A phenylalanine on a short helix marks this site on an HPr family phosphocarrier protein from a Clostridiaceae bacterium. Hydrophobic residues lie around it, and a neighbouring helix presents a lysine and an arginine. The binder is a nanobody. All structures and outcomes here are computed estimates, and only experiments could confirm them.

Target: MQRCQILLSSIERVKNFVRLVNQYPGQISIVSGPYVVDAKSIMGIFSLNLNEPVTVEMRDDVPAELMERLAPFSICQNNPDQQA

Starting nanobody: QVQLVESGGGSVQAGGSLRLSCAASGRTFSILLMAWFRQAPGKERENVAVIWTDLGTAYYAESVKGRFTISRDNAKNTVYLQMNSLKPEDTAVYYCAAAGEDGKAGPIERIFDYWGQGTQVTVSS

Predicted starting complex, target first:
């Protein structure tokens, strides 16, 4: 499981993010507090509080290059699992 | 400025179909999202479907998934909502909405700056 914290504070950022994740196979989820939604789902994404950072979770079958392409959305939180 | 005009509403028996249209005019080049919402009497307005205007990718509320299809005609700046297998609980005023590239992200019902007047859909049992 790969994780990355991102900020999706504008409609344009959401658009670019959705465009990006839809290029990849595999299960990609967004976690915000108790909520987990499909990262490829526009209704799911807009159900979250997007004024706050959210976590992208990528199953092991998702190509690792996606992590690198998420950098423009990242909030500089790149330690696995232990940074708060 | 963007103006939205809905059409295609009406009455139909349960199990029937209707197709709604929403024509956009004005500064349509800045629109990133178009959506359909609905509001039944005494209930809160809810999102039904959303489409990215340039990507064509669409998403649906769980209550309509598999029955409703949102689509767009790029040449006419028009989106459609094909409603199949209609149920009495689909009875509502349906509104078209649009969001532009300058919009801030937020709850789905708050990101849309432009709204149509609504069109009534009535599904009888």
């Amino acid at each position: 499981m790969q994780r990355c914290q991102i900020l999706l504070s504008s409609i344009e950022r959401v658009k670019n993010f959705v465009r990006l994740v839809n290029q990849y196979p595999g299960q990609i989820s967004i976690v915000s507090g108790p909520y987990v939604v499909d990262a490829k789902s526009i209704m799911g994404i807009f159900s979250l509080n997007l004024n706050e950072p959210v976590t992208v979770e990528m199953r092991d079958d998702v190509p690792a290059e996606l992590m690198e392409r998420l950098a423009p959305f990242s909030i500089c939180q790149n330690n696995p699992d232990q940074q708060a | 400025q963007v103006q939205l005009v809905e059409s295609g509403g009406g009455s139909v028996q349960a199990g029937g179909s209707l197709r709604l249209s929403c024509a956009a005019s004005g500064r349509t080049f800045s629109i990133l999202l178009m959506a359909w919402f609905r509001q039944a009497p005494g209930k809160e307005r809810e999102n039904v479907a959303v489409i990215w205007t340039d990507l064509g990718t669409a998403y649906y509320a769980e209550s309509v998934k598999g029955r409703f299809t949102i689509s767009r005609d790029n040449a006419k700046n028009t989106v459609y909502l094909q409603m199949n297998s209609l149920k009495p609980e689909d009875t509502a005023v349906y509104y078209c909405a649009a969001a532009g590239e300058d919009g801030k992200a937020g709850p789905i019902e708050r990101i849309f700056d432009y709204w149509g007047q609504g069109t009534q859909v009535t599904v009888s049992s």

Numbering is sequential along each chain and follows no antibody scheme. Initially, the nanobody's CDR1 covers target I11, CDR2 reaches target K15, R19 and I42, and CDR3 meets target F46 and the backbone of S9 and I11. Each mutant is made from and compared with the working design, the best so far.

## Mutant 1: P107N

P107N in CDR3 scores level with the working design and is not kept. Proline and asparagine both only graze target F46, and binder L33 loses its contact with target I11 at no evident cost.

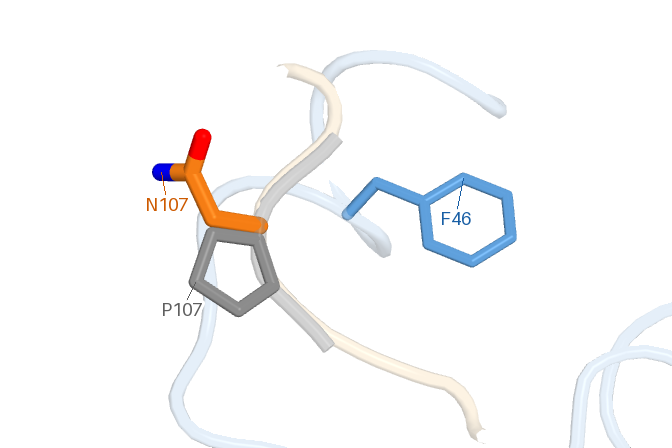
P107N beside target F46, with the old side chain gray, the new one orange and the target blue. Each close-up shows one of several predicted models, with close polar atoms joined by dashes; only those that persist from model to model count as bonds in the text.

## Mutant 2: Y59P

Y59P in CDR2 scores above the working design and replaces it. Tyrosine hydrogen-bonds to the backbone of target K40 and packs against S41, I42 and M43, whereas proline makes no lasting contact. Binder Y60 now reaches target N22, and binder E62 hydrogen-bonds to target S41, so the gain may come from a resettled pose.

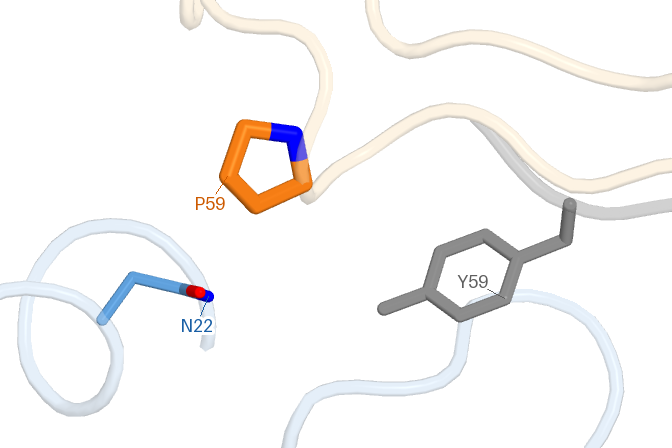
Y59P and target N22, with the old binder laid onto the new pose.

## Mutant 3: G106Q

With G106Q in CDR3, the mutant scores below the working design. Either residue merely brushes target F46, and binder I108 even gains a backbone hydrogen bond to it. The contacts do not explain the drop.

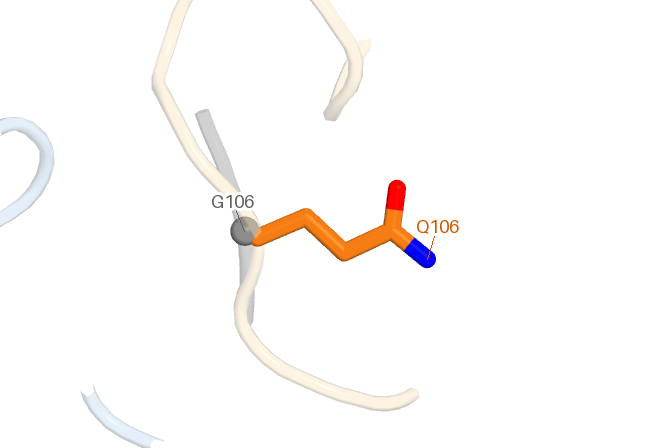
G106Q, with no target residue close enough to draw.

## Mutant 4: V50N and I51R

The CDR2 pair V50N and I51R scores below the working design. Valine packs against target I42 and M43, asparagine against I42 alone, and arginine loses isoleucine's faint touch on I42. Binder E62's hydrogen bond also goes. Polar side chains may suit this hydrophobic patch poorly, though neither mutation is tested alone.

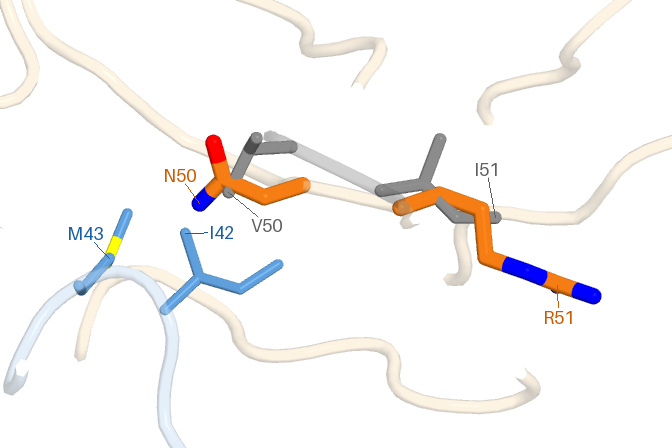
V50N and I51R with target I42 and M43.

## Mutant 5: E101K and I111V

Together, E101K and I111V in CDR3 score below the working design. Lysine removes a like-charge pairing with target E12, and valine retains isoleucine's contacts with target I11 and F46. Binder W52 loses target V18, but the cause of the drop is unclear.

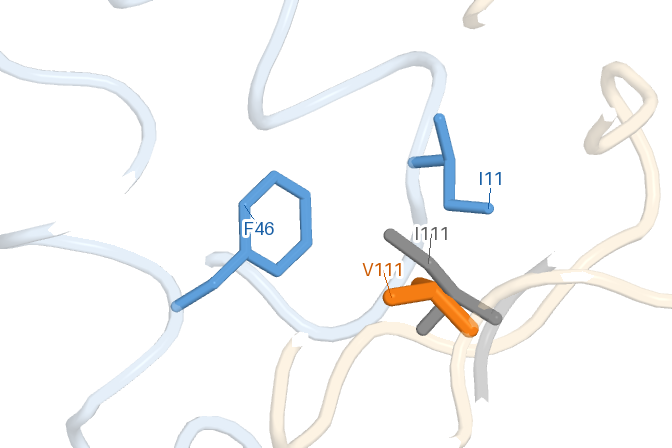
I111V with target I11 and F46.

## Mutant 6: L55D

L55D in CDR2 scores far below the working design. Leucine lies against target K15 and R19, while the aspartate mutant has no reliable pose. Although both target residues are positive, their long hydrocarbon stems probably favor a nonpolar partner here.

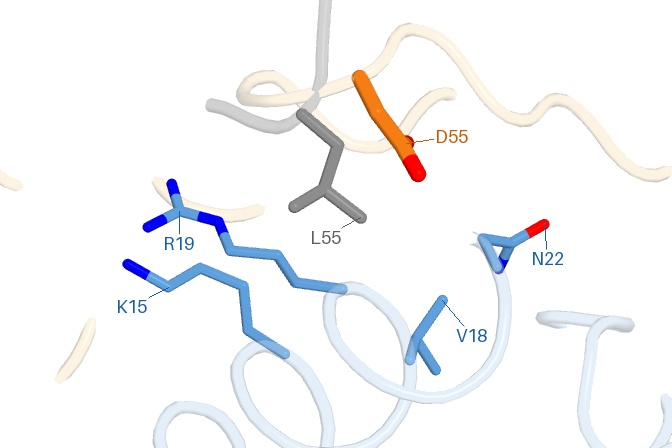
L55D laid onto the earlier pose, with target K15, V18, R19 and N22.

## Mutant 7: W52D

The CDR2 mutation W52D scores far below the working design. Tryptophan spans target I11, V14, K15, V18, I42 and F46, and with aspartate no convincing complex is predicted. A small charged group would leave this largely hydrophobic surface unfilled and be costly to bury.

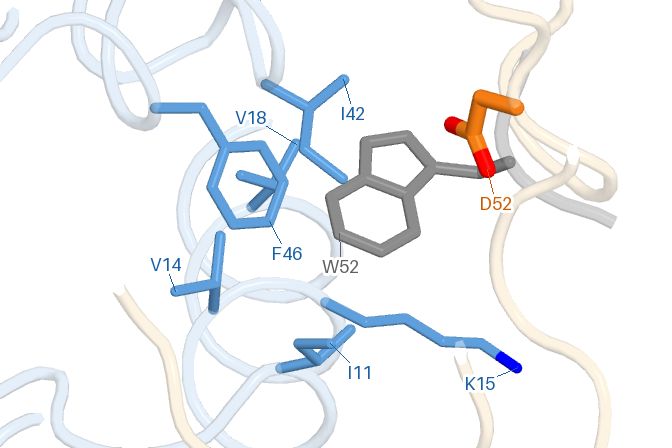
W52D with target I11, V14, K15, V18, I42 and F46.

## Mutant 8: P59D and K104A

Combining P59D in CDR2 with K104A in CDR3 scores above the working design, and both are carried forward. Where proline had no stable contact, aspartate hydrogen-bonds to target S41 and the backbone of I42 and M43, replacing the contacts from binder Y60 and E62. A carboxylate suits the free backbone NH groups at the start of a helix. Position 104 only skims target S9, S10 and I11 either way, so aspartate is the likelier contributor, though it is not isolated.

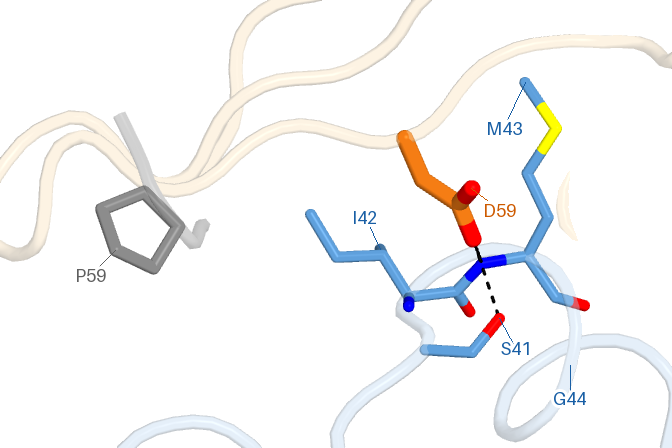
P59D with target S41, I42, M43 and G44, the old binder laid onto the new pose.

## Mutant 9: A58V and G103R

A58V in CDR2 with G103R in CDR3 scores below the working design. Valine, like alanine, hardly reaches target I42. Arginine keeps glycine's backbone hydrogen bond to target I11 and adds packing there, so the contacts leave the decline unexplained.

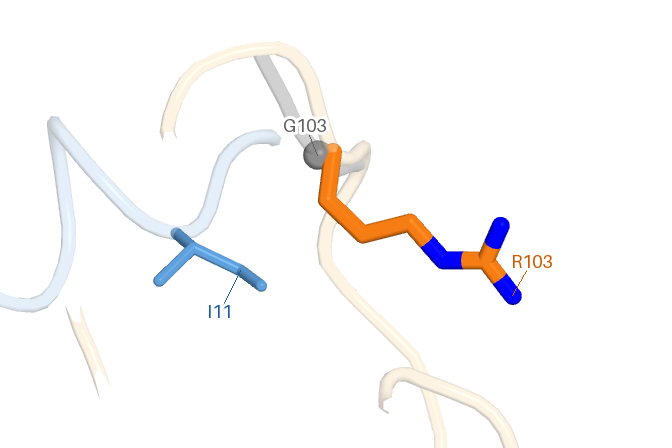
G103R with target I11.

## Mutant 10: L32W

L32W in CDR1 scores far below the working design. Leucine touches target I11, E12 and K15, and tryptophan trades E12 for F46. Binder L33 and W52 both lose target F46, and W52 also loses I11. The large ring seems to displace its neighbours, outweighing a new salt bridge from binder E101 to target K15.

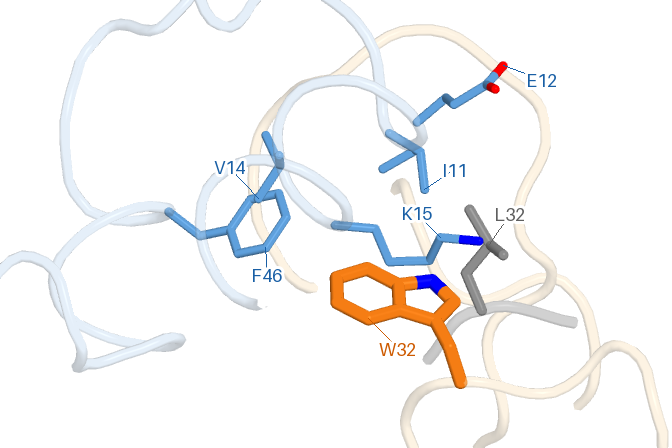
L32W with target I11, E12, V14, K15 and F46.

## Mutant 11: L33W and D54S

Pairing L33W in CDR1 with D54S in CDR2 scores far below the working design. Leucine packs against target I11 and F46, and aspartate forms a salt bridge with target K15, but the mutant has no dependable pose. Crowding, the lost charge or both could be responsible.

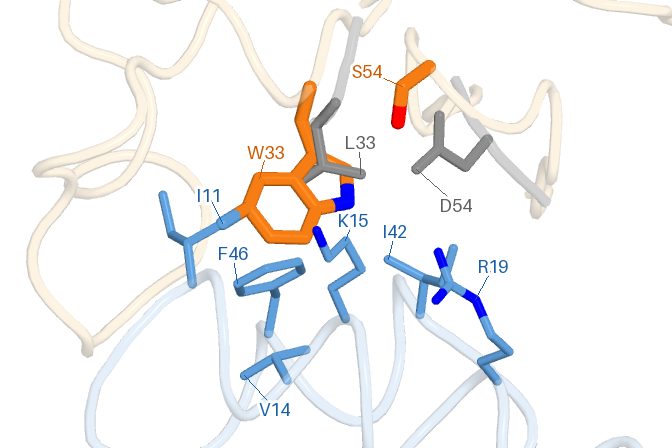
L33W and D54S with target I11, V14, K15, R19, I42 and F46.

## Mutant 12: W52F

W52F in CDR2 scores above the working design and is adopted. Phenylalanine keeps target V14, K15, V18 and I42 but gives up I11 and F46, which other binder residues already cover. Binder T57 now reaches target V18. The smaller ring may let CDR2 settle more comfortably while staying hydrophobic.

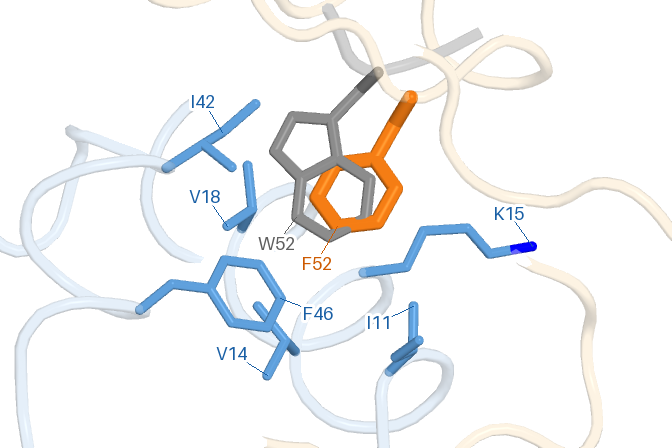
W52F with target I11, V14, K15, V18, I42 and F46.

## Mutant 13: D54E and I111L

D54E in CDR2 plus I111L in CDR3 scores about even with the working design, and neither is kept. Glutamate extends the salt bridge from target K15 to R19 as well, while leucine preserves the packing on target I11 and F46.

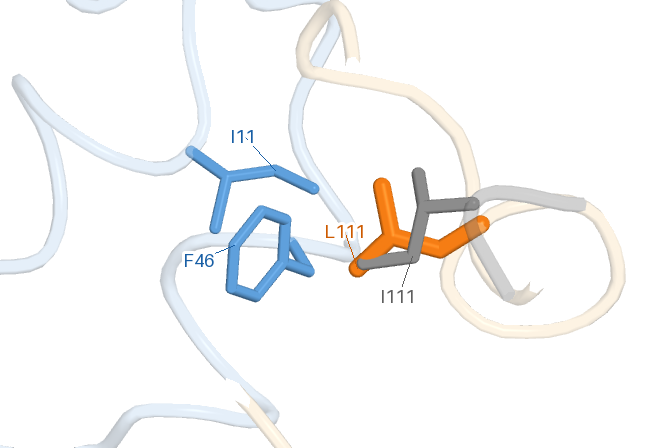
I111L with target I11 and F46.

## Mutant 14: I111F

With I111F in CDR3, the design scores far below the working one. The ring still meets target I11 and F46, but binder G103 and A105 lose their backbone hydrogen bonds to target I11 and S9. Its bulk probably pushes the loop out of place.

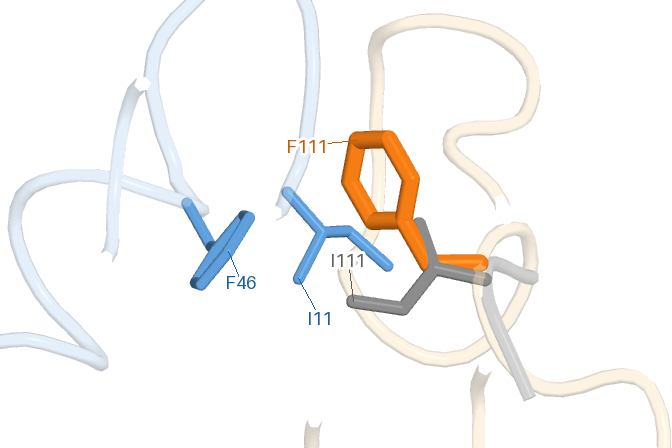
I111F with target I11 and F46.

## Mutant 15: G106Q and I111L

The CDR3 pair G106Q and I111L scores on a par with the working design and is set aside. Leucine retains target I11 and F46, glutamine remains peripheral, and binder I108 gains a backbone hydrogen bond to target F46. The earlier cost of G106Q is not apparent in this setting.

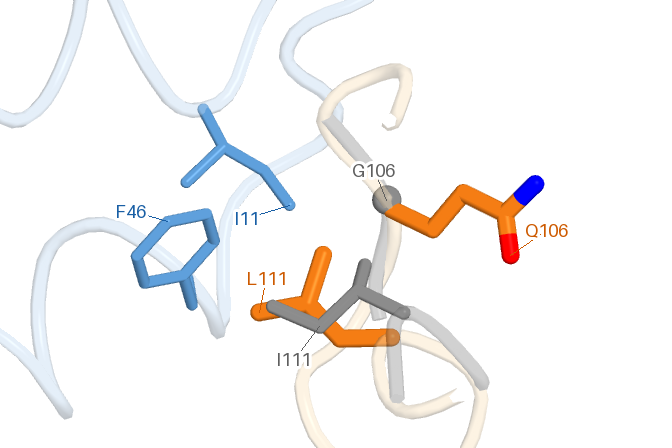
I111L and G106Q with target I11 and F46.

## Mutant 16: F52W and P107S

F52W in CDR2 with P107S in CDR3 scores far below the working design. Tryptophan regains target I11 and F46, but binder T57 loses target V18 and binder E101 approaches the like-charged target E12. Serine, like proline, scarcely touches target F46. This fits the earlier preference for phenylalanine, although serine may share the cost.

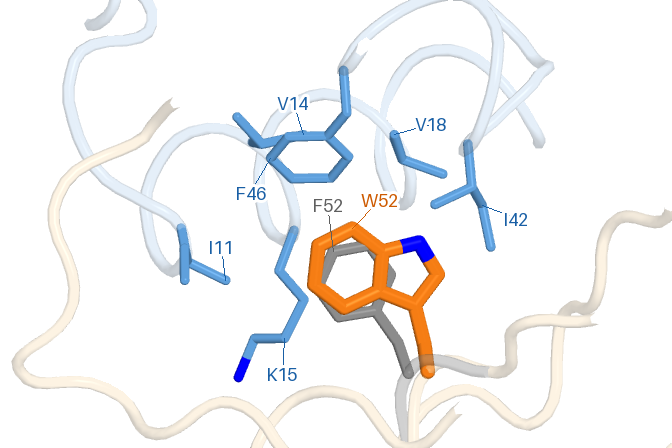
F52W with target I11, V14, K15, V18, I42 and F46.

## Mutant 17: D54E

Alone, D54E in CDR2 scores much the same as the working design, so aspartate stays. The longer side chain pairs with target R19 as well as K15, but an extra salt bridge may be worth little where water competes for the charges.

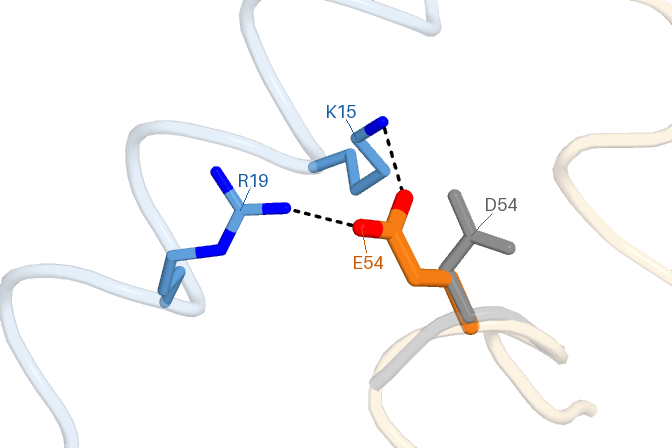
D54E with target K15 and R19.

## Mutant 18: D59Y

D59Y in CDR2 scores far below the working design. Aspartate hydrogen-bonds to target S41 and the I42 and M43 backbone, while the tyrosine mutant yields no trustworthy pose. The starting design accommodates tyrosine, so its fit apparently depends on the other mutations.

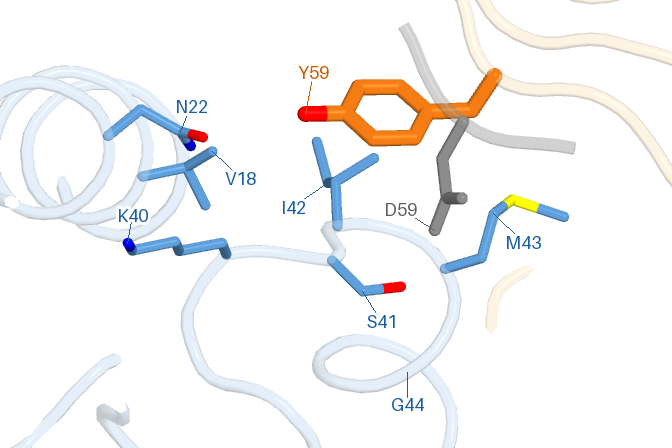
D59Y with target V18, N22, K40, S41, I42, M43 and G44.

## Mutant 19: D54E and G106Q

D54E in CDR2 with G106Q in CDR3 scores roughly level with the working design, which stands. Glutamate again adds target R19 to the K15 salt bridge, and glutamine, like glycine, only grazes target F46.

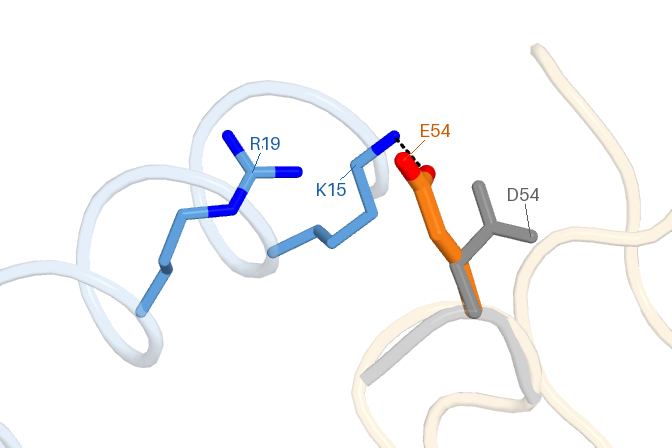
D54E with target K15 and R19.

## What the target wants

The best design is mutant 12, carrying W52F, Y59D and K104A. It scores far above the start, with a confidently predicted interface.

Final nanobody: QVQLVESGGGSVQAGGSLRLSCAASGRTFSILLMAWFRQAPGKERENVAVIFTDLGTADYAESVKGRFTISRDNAKNTVYLQMNSLKPEDTAVYYCAAAGEDGAAGPIERIFDYWGQGTQVTVSS

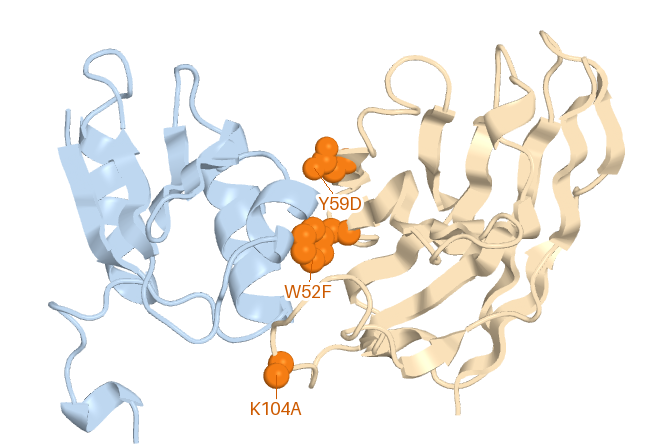
The final complex, with the target pale blue, the binder pale orange and side chains that differ from the start as orange spheres.

The predictions favor moderately sized hydrophobic side chains over the centre of the site. Target I11 and F46 are covered by binder L33 and an isoleucine or leucine at 111, with binder L32 on I11 and I108 on F46. Target V14, V18 and I42 suit phenylalanine at binder position 52, while binder V50 covers target I42 and M43.

At the edges, they favor aspartate at binder position 59 for target S41 and the following backbone, and leucine at 55 along target K15 and R19. Either acidic residue serves at binder position 54. CDR3 should keep its backbone hydrogen bonds to target S9 and I11.

They argue against aspartate at binder positions 52 and 55, tryptophan at 32, phenylalanine at 111, and a return to tyrosine at 59. Added contacts alone are a poor guide to predicted binding, especially when a larger side chain costs its neighbours theirs.